A phenylalanine near the end of the target's chain offers a binder a broad aromatic surface, with asparagines and cysteines close by. The target is a bacterial pentapeptide repeat-containing protein, and the binder is a nanobody.

Target sequence: MKKLVLLPFTIVLLTTPVLAYKQADLDKLRATNKCARCDLRGADLSNANLRKAELHEADLSEANLPGADLSQAILYKASLYKANLYRANLKKADLKRANLFNALLRGATLDSADLMNAEFCNTILPSGNPTFKDC

Starting nanobody: QVQLQESGGGLVQAGGSLRLSCAASGTTSGIYVMGWYRQAPGKEREFVATITKDGTTNYADSVKGRFTISRDNAKNTVYLQMNSLKPEDTAVYYCAVVDRGRKGEVYWGQGTQVTVSS

The predicted pose of the binder on its target:
Amino acid sequence: MKKLVLLPFTIVLLTTPVLAYKQADLDKLRATNKCARCDLRGADLSNANLRKAELHEADLSEANLPGADLSQAILYKASLYKANLYRANLKKADLKRANLFNALLRGATLDSADLMNAEFCNTILPSGNPTFKDC
Amino acid sequence: QVQLQESGGGLVQAGGSLRLSCAASGTTSGIYVMGWYRQAPGKEREFVATITKDGTTNYADSVKGRFTISRDNAKNTVYLQMNSLKPEDTAVYYCAVVDRGRKGEVYWGQGTQVTVSS
């Protein structure tokens, strides 16, 4: 019997944490390299090959992307709020209007990335220093 | 305007500890980030630690594991507990406060001297 009740610790009843991704969206991304407007919150994409991925307007808040290859990815208006981008490759990525609040970019590469109107607040830059530019 | 009052600096021997405090007053309702920077003689000011209003912390690699940042939102006060101090930590330590807004203006304290003797 699986009548589950009450406590967060007893959840196997299909509830997800606030930052849980949609499995169908993650599957779509893996199958097609395309996931515009997808829910990928908290997804484990460590070391993923996402070169040229179409991710405009995707919600990647709190996603785990250390070491991911996002070179030339389309991330226009994507949320990378609190995303872990440690040592990620973002060369030539389209990050116009992306939300990078609280994102960790230590060691990441942003060469030739388009950052027009991207928003930085408490964002750890590739150097390891924070910026508050858009707070 | 935000006014910042720093305290807790001083002279300490290597291996010792100090606790810095910085209280913000004035127009404080928009404060989002509080933090610490430091500047040694002849060097550029460098990041030490930050903490957001909801408790997210970041540290410079050189202090990670030895320094702990905390804040009391009710008092608009940020603290830096500095343990296992080294002569290389000798610097003027500056409180920094960031208001939430698109301009990202940073307010700085006057600085407090920390001197670590070998």

Every structure here is computed, and every binding verdict is a prediction from the modeled interface, not a measurement. Residues are numbered sequentially along each chain, not by an antibody scheme. All mutations are in the nanobody, and each candidate is made from and compared with the best design so far, initially the starting one.

Problem. Arg100 in CDR3 rests against target Phe101. How would you describe the impact of Arg100 to Phe on binding?

Solution. Strongly negative, the prediction says. The candidate has no reliable placement on the target, so there are no new contacts to explain the loss. A rigid ring may be a poor substitute for a long, flexible, charged chain. Arg100 stays.

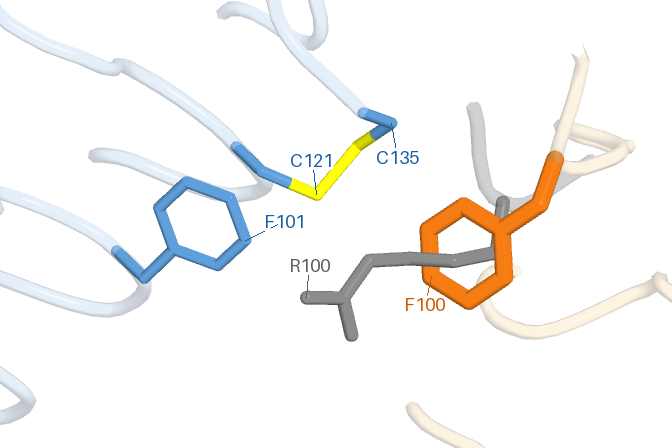
Arg100 to Phe, overlaid on the earlier pose, with the old side chain gray, the new one orange, and target Phe101, Cys121 and Cys135 blue. Each close-up shows one of several predicted models, with close polar atoms joined by dashes; a bond that most other predictions lack is treated as absent in the text.

Problem. Val106 in CDR3 grazes target Phe132. Is Val106 to Tyr a gain-of-affinity substitution?

Solution. No, it sharply reduces predicted affinity. No convincing complex forms in the model, perhaps because a large aromatic group fits badly beside the target's ring. Val106 stays.

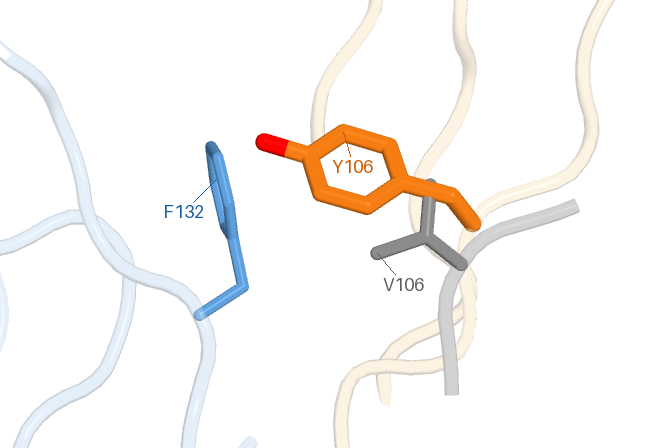
Val106 to Tyr, beside target Phe132.

Problem. In CDR2, Thr57 has no steady contact and Asn58 lies against target Ile124. In CDR3, Arg102 brushes target Lys133, Asp134 and Cys135. True or false: combining Thr57 to Pro, Asn58 to Arg and Arg102 to Ser strengthens binding.

Solution. False; predicted binding gets much weaker, and the candidate is dropped. Its position on the target is uncertain. Proline could distort the backbone, or arginine could crowd the interface, but the mutations cannot be judged separately.

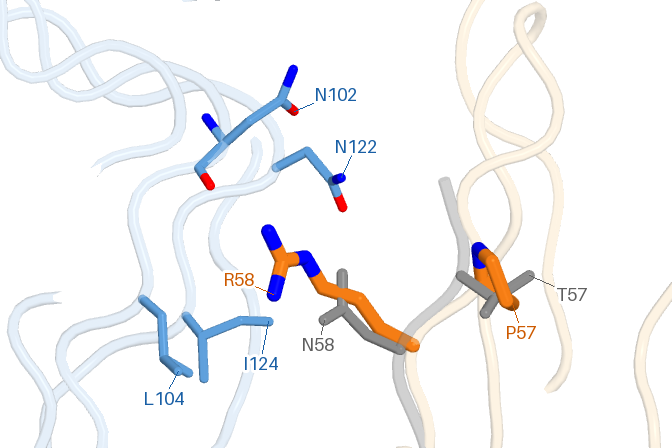
Asn58 to Arg and Thr57 to Pro, overlaid on the earlier pose, with target Asn102, Leu104, Asn122 and Ile124.

Problem. Thr28 and Gly30 in CDR1 make no lasting contact, while Thr56 in CDR2 just reaches target Lys82. What happens to binding on introducing Thr28 to Val, Gly30 to Ser and Thr56 to Ile?

Solution. Predicted binding increases, and all three mutations carry forward. Ile56 packs against target Lys82 and Asn102, and the binder's Thr52 now meets target Asn122. Val28 and Ser30 still lack steady contacts. Isoleucine lying along the lysine's hydrocarbon stem is a plausible source of the gain, though this candidate does not isolate it.

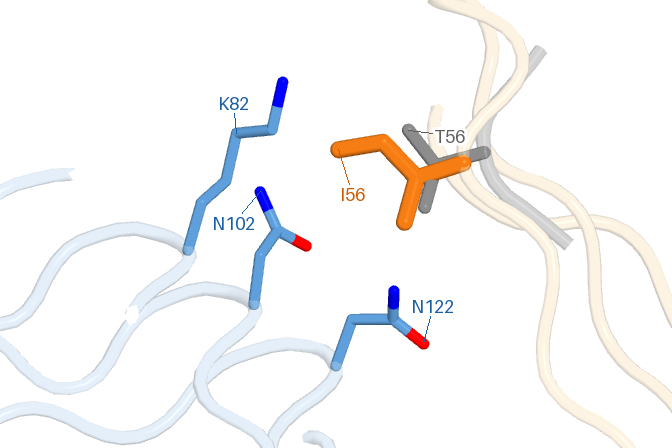
Thr56 to Ile, with target Lys82, Asn102 and Asn122.

Problem. Tyr32 in CDR1 hydrogen-bonds to target Asn102 and leans on target Cys121. In CDR2, Asn58 touches target Ile124, and Tyr59 makes a backbone hydrogen bond to target Arg106. What is the joint impact of Tyr32 to Asp, Asn58 to Thr and Tyr59 to Thr?

Solution. Very negative, according to the model, which finds no dependable binding arrangement. Aspartate probably cannot match the reach and packing of Tyr32, but either other mutation may contribute. None is kept.

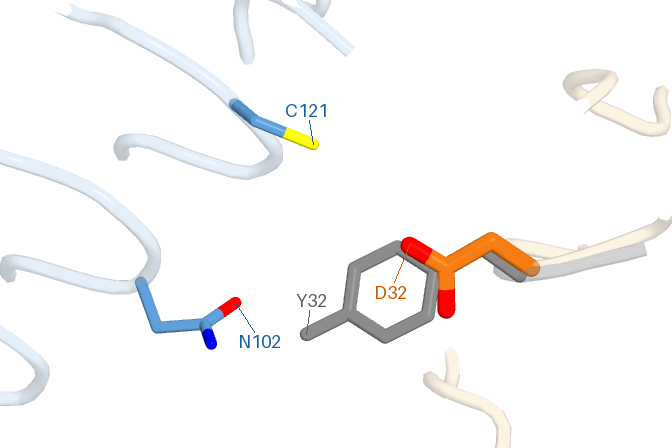
Tyr32 to Asp, overlaid on the earlier pose, with target Asn102 and Cys121.

Problem. In the best design so far, Arg100 of CDR3 lies against target Cys135. Is Arg100 to Lys a gain-of-affinity substitution?

Solution. No, predicted affinity falls, so Arg100 remains. Lysine keeps the positive charge but only skims target Cys135. Together with the phenylalanine result, this suggests that arginine's length and shape matter, beyond its charge.

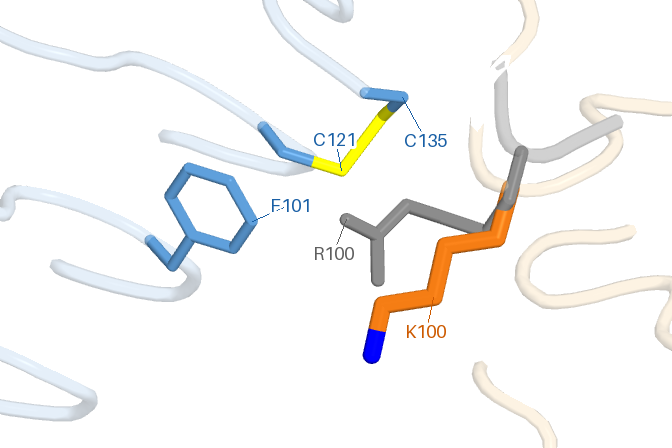
Arg100 to Lys, with target Phe101, Cys121 and Cys135.

Problem. Ile56 in CDR2 sits against target Lys82 and Asn102. True or false: Ile56 to Glu strengthens binding.

Solution. False; modeled binding gets far weaker, and Ile56 stays. Glutamate still touches target Lys82 and forms a salt bridge with it, but the packing against target Asn102 goes, as does that between binder Arg100 and target Cys135. The charge pair probably cannot repay the lost packing and the cost of stripping water from a carboxylate.

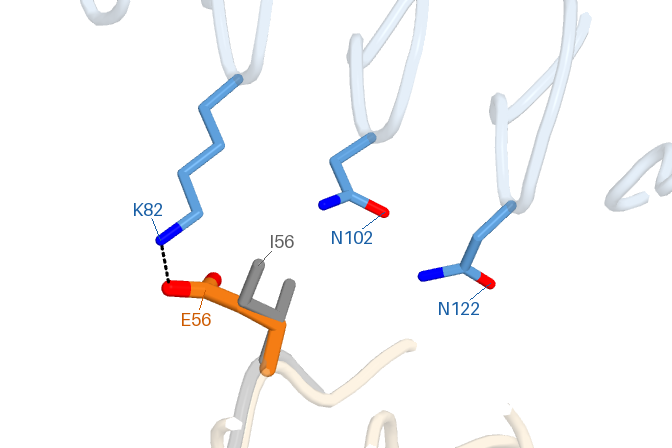
Ile56 to Glu, with target Lys82, Asn102 and Asn122.

Problem. Val98 in CDR3 nestles against target Phe132 and Cys135. Suppose we introduce Val98 to Met. What happens to binding?

Solution. Predicted binding decreases steeply, with no trustworthy pose to inspect. Both residues are hydrophobic, so shape is the likely issue: long methionine may not fit where compact valine does. Val98 is retained.

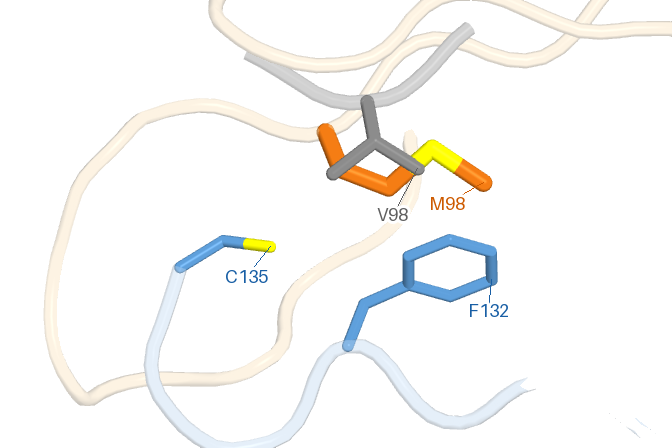
Val98 to Met, with target Phe132 and Cys135.

Problem. Asn58 in CDR2 rests on target Ile124. How would you describe the impact of Asn58 to His?

Solution. Positive, by prediction, and this becomes the best design so far. His58 hydrogen-bonds to the backbone of target Asn102 and Asn122 and packs against target Asn122 and Ile124. Binder Phe47 also gains contact with target Ile124, and binder Thr50 gains a hydrogen bond to target Asn122. The imidazole ring seems to suit this spot by combining a flat packing face with two hydrogen-bonding nitrogens.

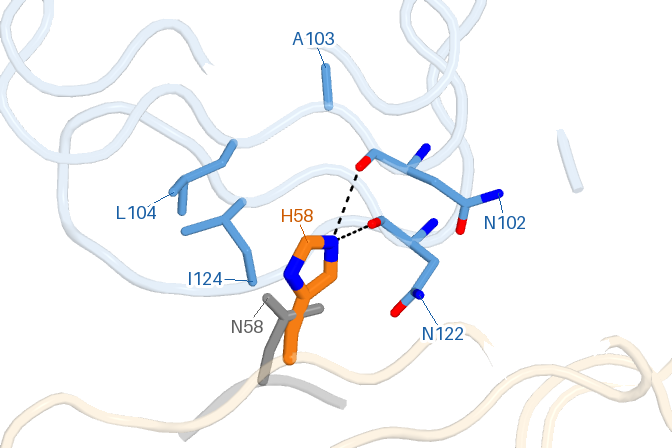
Asn58 to His, with target Asn102, Ala103, Leu104, Asn122 and Ile124.

Problem. His58 now links the backbone of target Asn102 and Asn122 while touching target Ile124. Is His58 to Arg a gain-of-affinity substitution?

Solution. No, computed affinity drops greatly, so His58 stays. Arginine keeps the bond to target Asn102 and the contact with target Ile124, but loses both interactions with target Asn122, which binder Val33 also stops packing against. The longer chain apparently cannot reproduce the ring's bridging geometry.

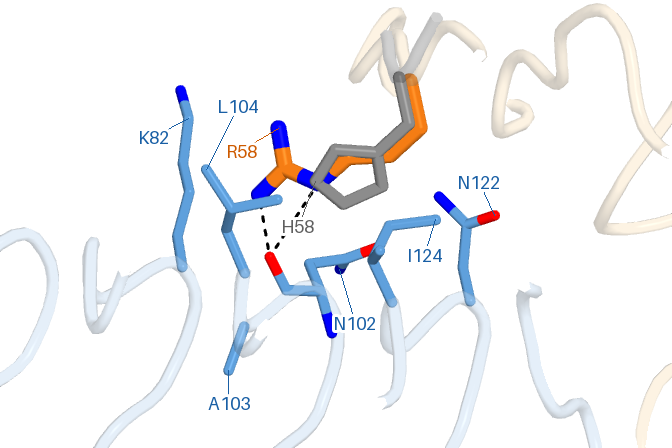
His58 to Arg, with target Lys82, Asn102, Ala103, Leu104, Asn122 and Ile124.

Problem. Ile56 contacts target Lys82 and Asn102, His58 engages target Asn102, Asn122 and Ile124, and Lys103 in CDR3 grazes target Lys133. True or false: Ile56 to Ser, His58 to Leu and Lys103 to Thr together strengthen binding.

Solution. False; binding is expected to be much weaker, and the candidate is discarded. It has no credible docked position. Serine offers little packing surface and leucine's side chain cannot hydrogen-bond, so both are suspects, though their shares are unknown.

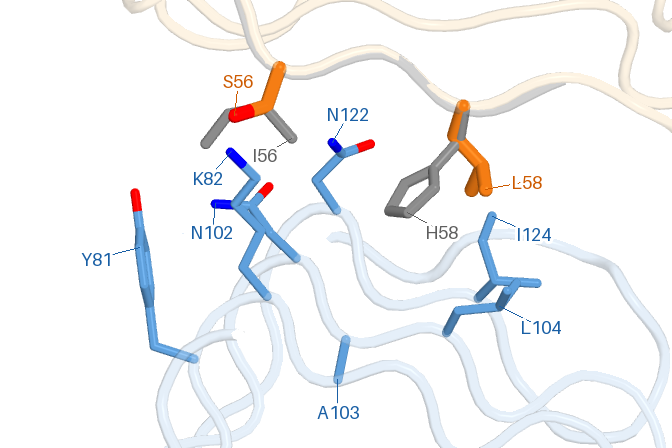
His58 to Leu and Ile56 to Ser, overlaid on the earlier pose, with target residues including Lys82, Asn102, Asn122 and Ile124.

Problem. Thr57 has no steady contact, while its neighbors Ile56 and His58 together cover target Lys82, Asn102, Asn122 and Ile124. What happens to binding with Ile56 to Thr, Thr57 to Ala and His58 to Arg?

Solution. Predicted binding decreases sharply, and none is kept. Thr56 packs against target Asn102 but not target Lys82. Arg58 again holds target Asn102 and Ile124, while it and binder Val33 lose target Asn122. A new hydrogen bond from binder Asp54 to target Tyr81 does not appear to compensate. Arg58 caused a large loss alone and could account for this one.

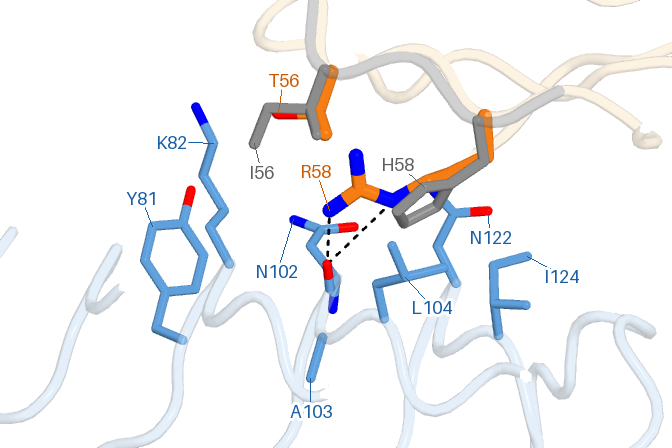
His58 to Arg and Ile56 to Thr, with target residues including Tyr81, Lys82, Asn102, Asn122 and Ile124.

Problem. Val106 in CDR3 still makes only glancing contact with target Phe132. How would you describe the impact of Val106 to Phe?

Solution. Negative, in the model, so valine remains. The new ring does pack against target Phe132, but binder Val33 loses its packing with target Asn122. As with tyrosine, extra bulk here may unsettle the fit elsewhere.

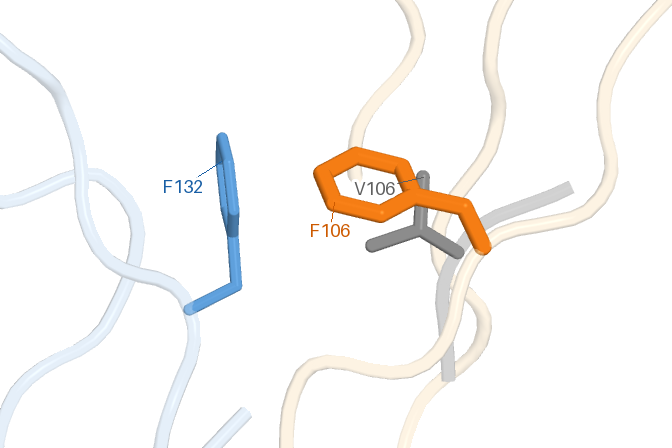
Val106 to Phe, beside target Phe132.

Problem. Thr50 in CDR2 hydrogen-bonds to target Asn122 and touches target Phe132. Is Thr50 to Ser a gain-of-affinity substitution?

Solution. No, predicted affinity is far lower, and Thr50 stays. Serine preserves the hydrogen bond but loses the packing against target Phe132. The two residues differ by just a methyl group, which suggests that this small nonpolar contact matters a great deal.

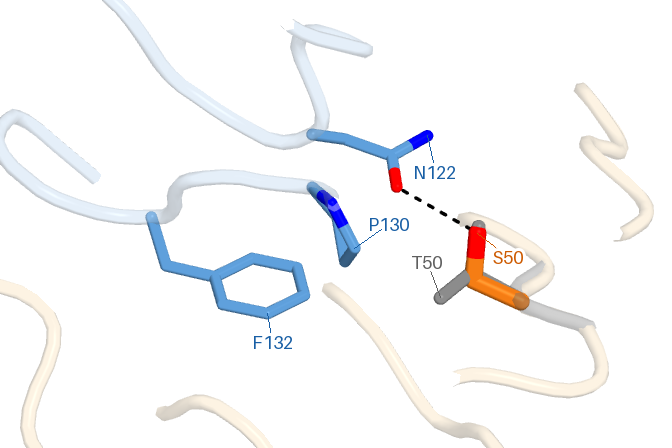
Thr50 to Ser, with target Asn122, Pro130 and Phe132.

Problem. Ile56 lies against target Lys82 and Asn102. In CDR3, Gly101 shares a backbone-to-backbone hydrogen bond with target Cys135, which binder Arg102 lightly touches. True or false: Ile56 to Thr, Gly101 to Met and Arg102 to Lys together strengthen binding.

Solution. False; predicted binding gets weaker, and the candidate is set aside. Thr56 keeps both packing contacts and adds a hydrogen bond to target Lys82, but neither Met101 nor Lys102 holds a steady contact. The loop may need glycine's flexibility to reach target Cys135, although that mutation is not tested alone.

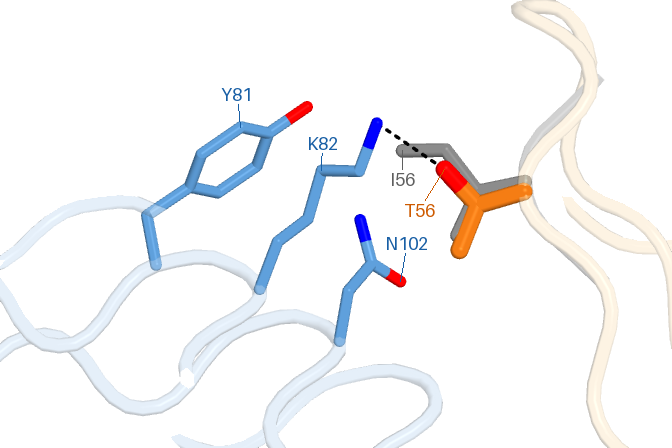
Ile56 to Thr, with target Tyr81, Lys82 and Asn102.

Problem. Thr52 in CDR2 rests against target Asn122. If we introduce Thr52 to Gly, what happens to binding?

Solution. Modeled binding decreases greatly, so Thr52 is kept. Glycine scarcely reaches target Asn122, although binder Asp54 gains a hydrogen bond to target Tyr81. Removing the side chain probably costs packing and may also loosen the loop.

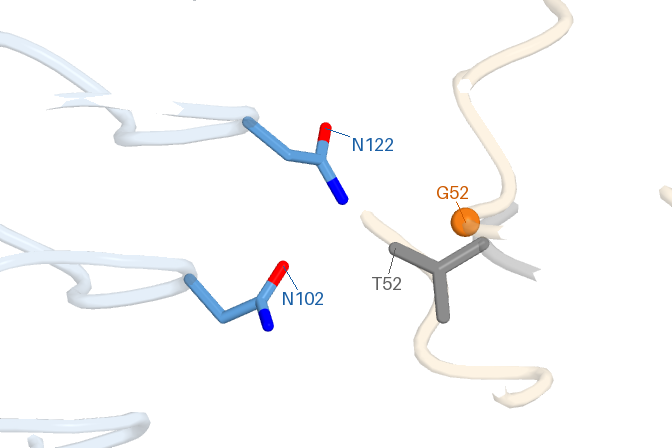
Thr52 to Gly, with target Asn102 and Asn122.

Problem. Asp99 in CDR3 only brushes target Cys135. How would you describe the impact of Asp99 to Arg?

Solution. Positive, the prediction says, and the mutation carries forward. Arg99 touches target Cys135 just as lightly, so the contacts do not explain the gain. The charge reversal might act through longer-range electrostatics or the shape of the loop.

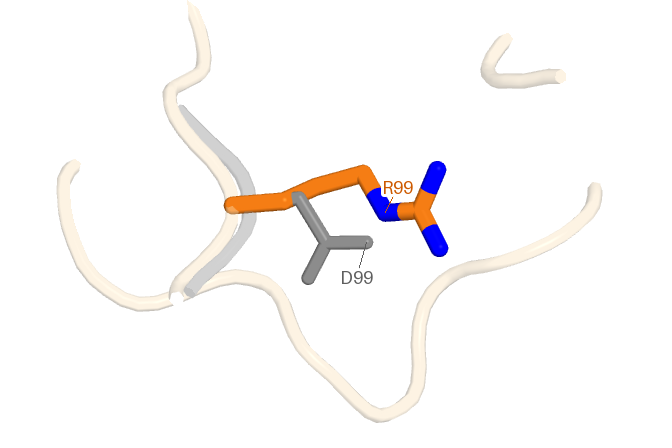
Asp99 to Arg, with no target residue near enough to be drawn.

The best design overall carries Thr28 to Val, Gly30 to Ser, Thr56 to Ile, Asn58 to His and Asp99 to Arg. It is predicted to bind far better than the starting nanobody, with a confidently modeled interface.

Final nanobody: QVQLQESGGGLVQAGGSLRLSCAASGTVSSIYVMGWYRQAPGKEREFVATITKDGITHYADSVKGRFTISRDNAKNTVYLQMNSLKPEDTAVYYCAVVRRGRKGEVYWGQGTQVTVSS

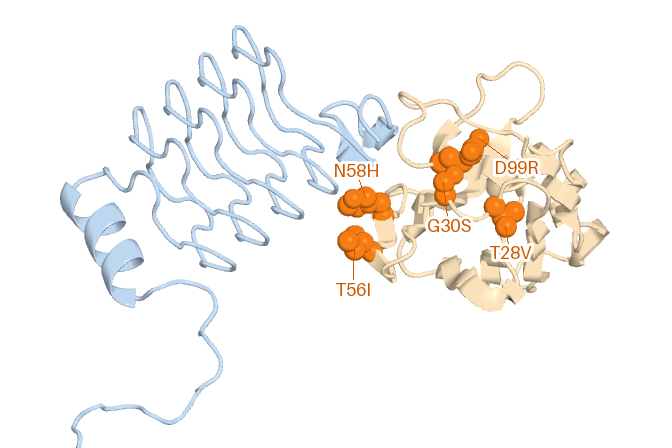
The final complex, with the target pale blue, the binder pale orange and side chains that differ from the start as orange spheres.

For this target, the predictions favor compact side chains around target Phe132, supplied by binder Val33, Thr50, Val98 and Val106. Thr50 does double duty, packing there while hydrogen-bonding to target Asn122. Elsewhere in CDR2, they favor histidine at 58 to bridge the backbone of target Asn102 and Asn122, threonine at 52 to pack against the latter, and hydrophobic isoleucine at 56 against target Lys82 and Asn102.

Around this core, binder Tyr32 meets target Asn102 and Cys121, framework Phe47 covers target Ile124 and Pro130, and framework Asp61 forms a salt bridge with target Arg106. In CDR3, Gly101 and Gly104 make backbone hydrogen bonds with target Cys135 and Phe132, respectively. Arginine is favored at binder positions 99 and 100, for less clear reasons.

The predictions argue against adding bulk at binder positions 98 or 106, trimming 50 or 52, placing glutamate at 56, or replacing His58 with arginine. In these models, a new salt bridge or aromatic contact does not pay when existing packing is lost along the way.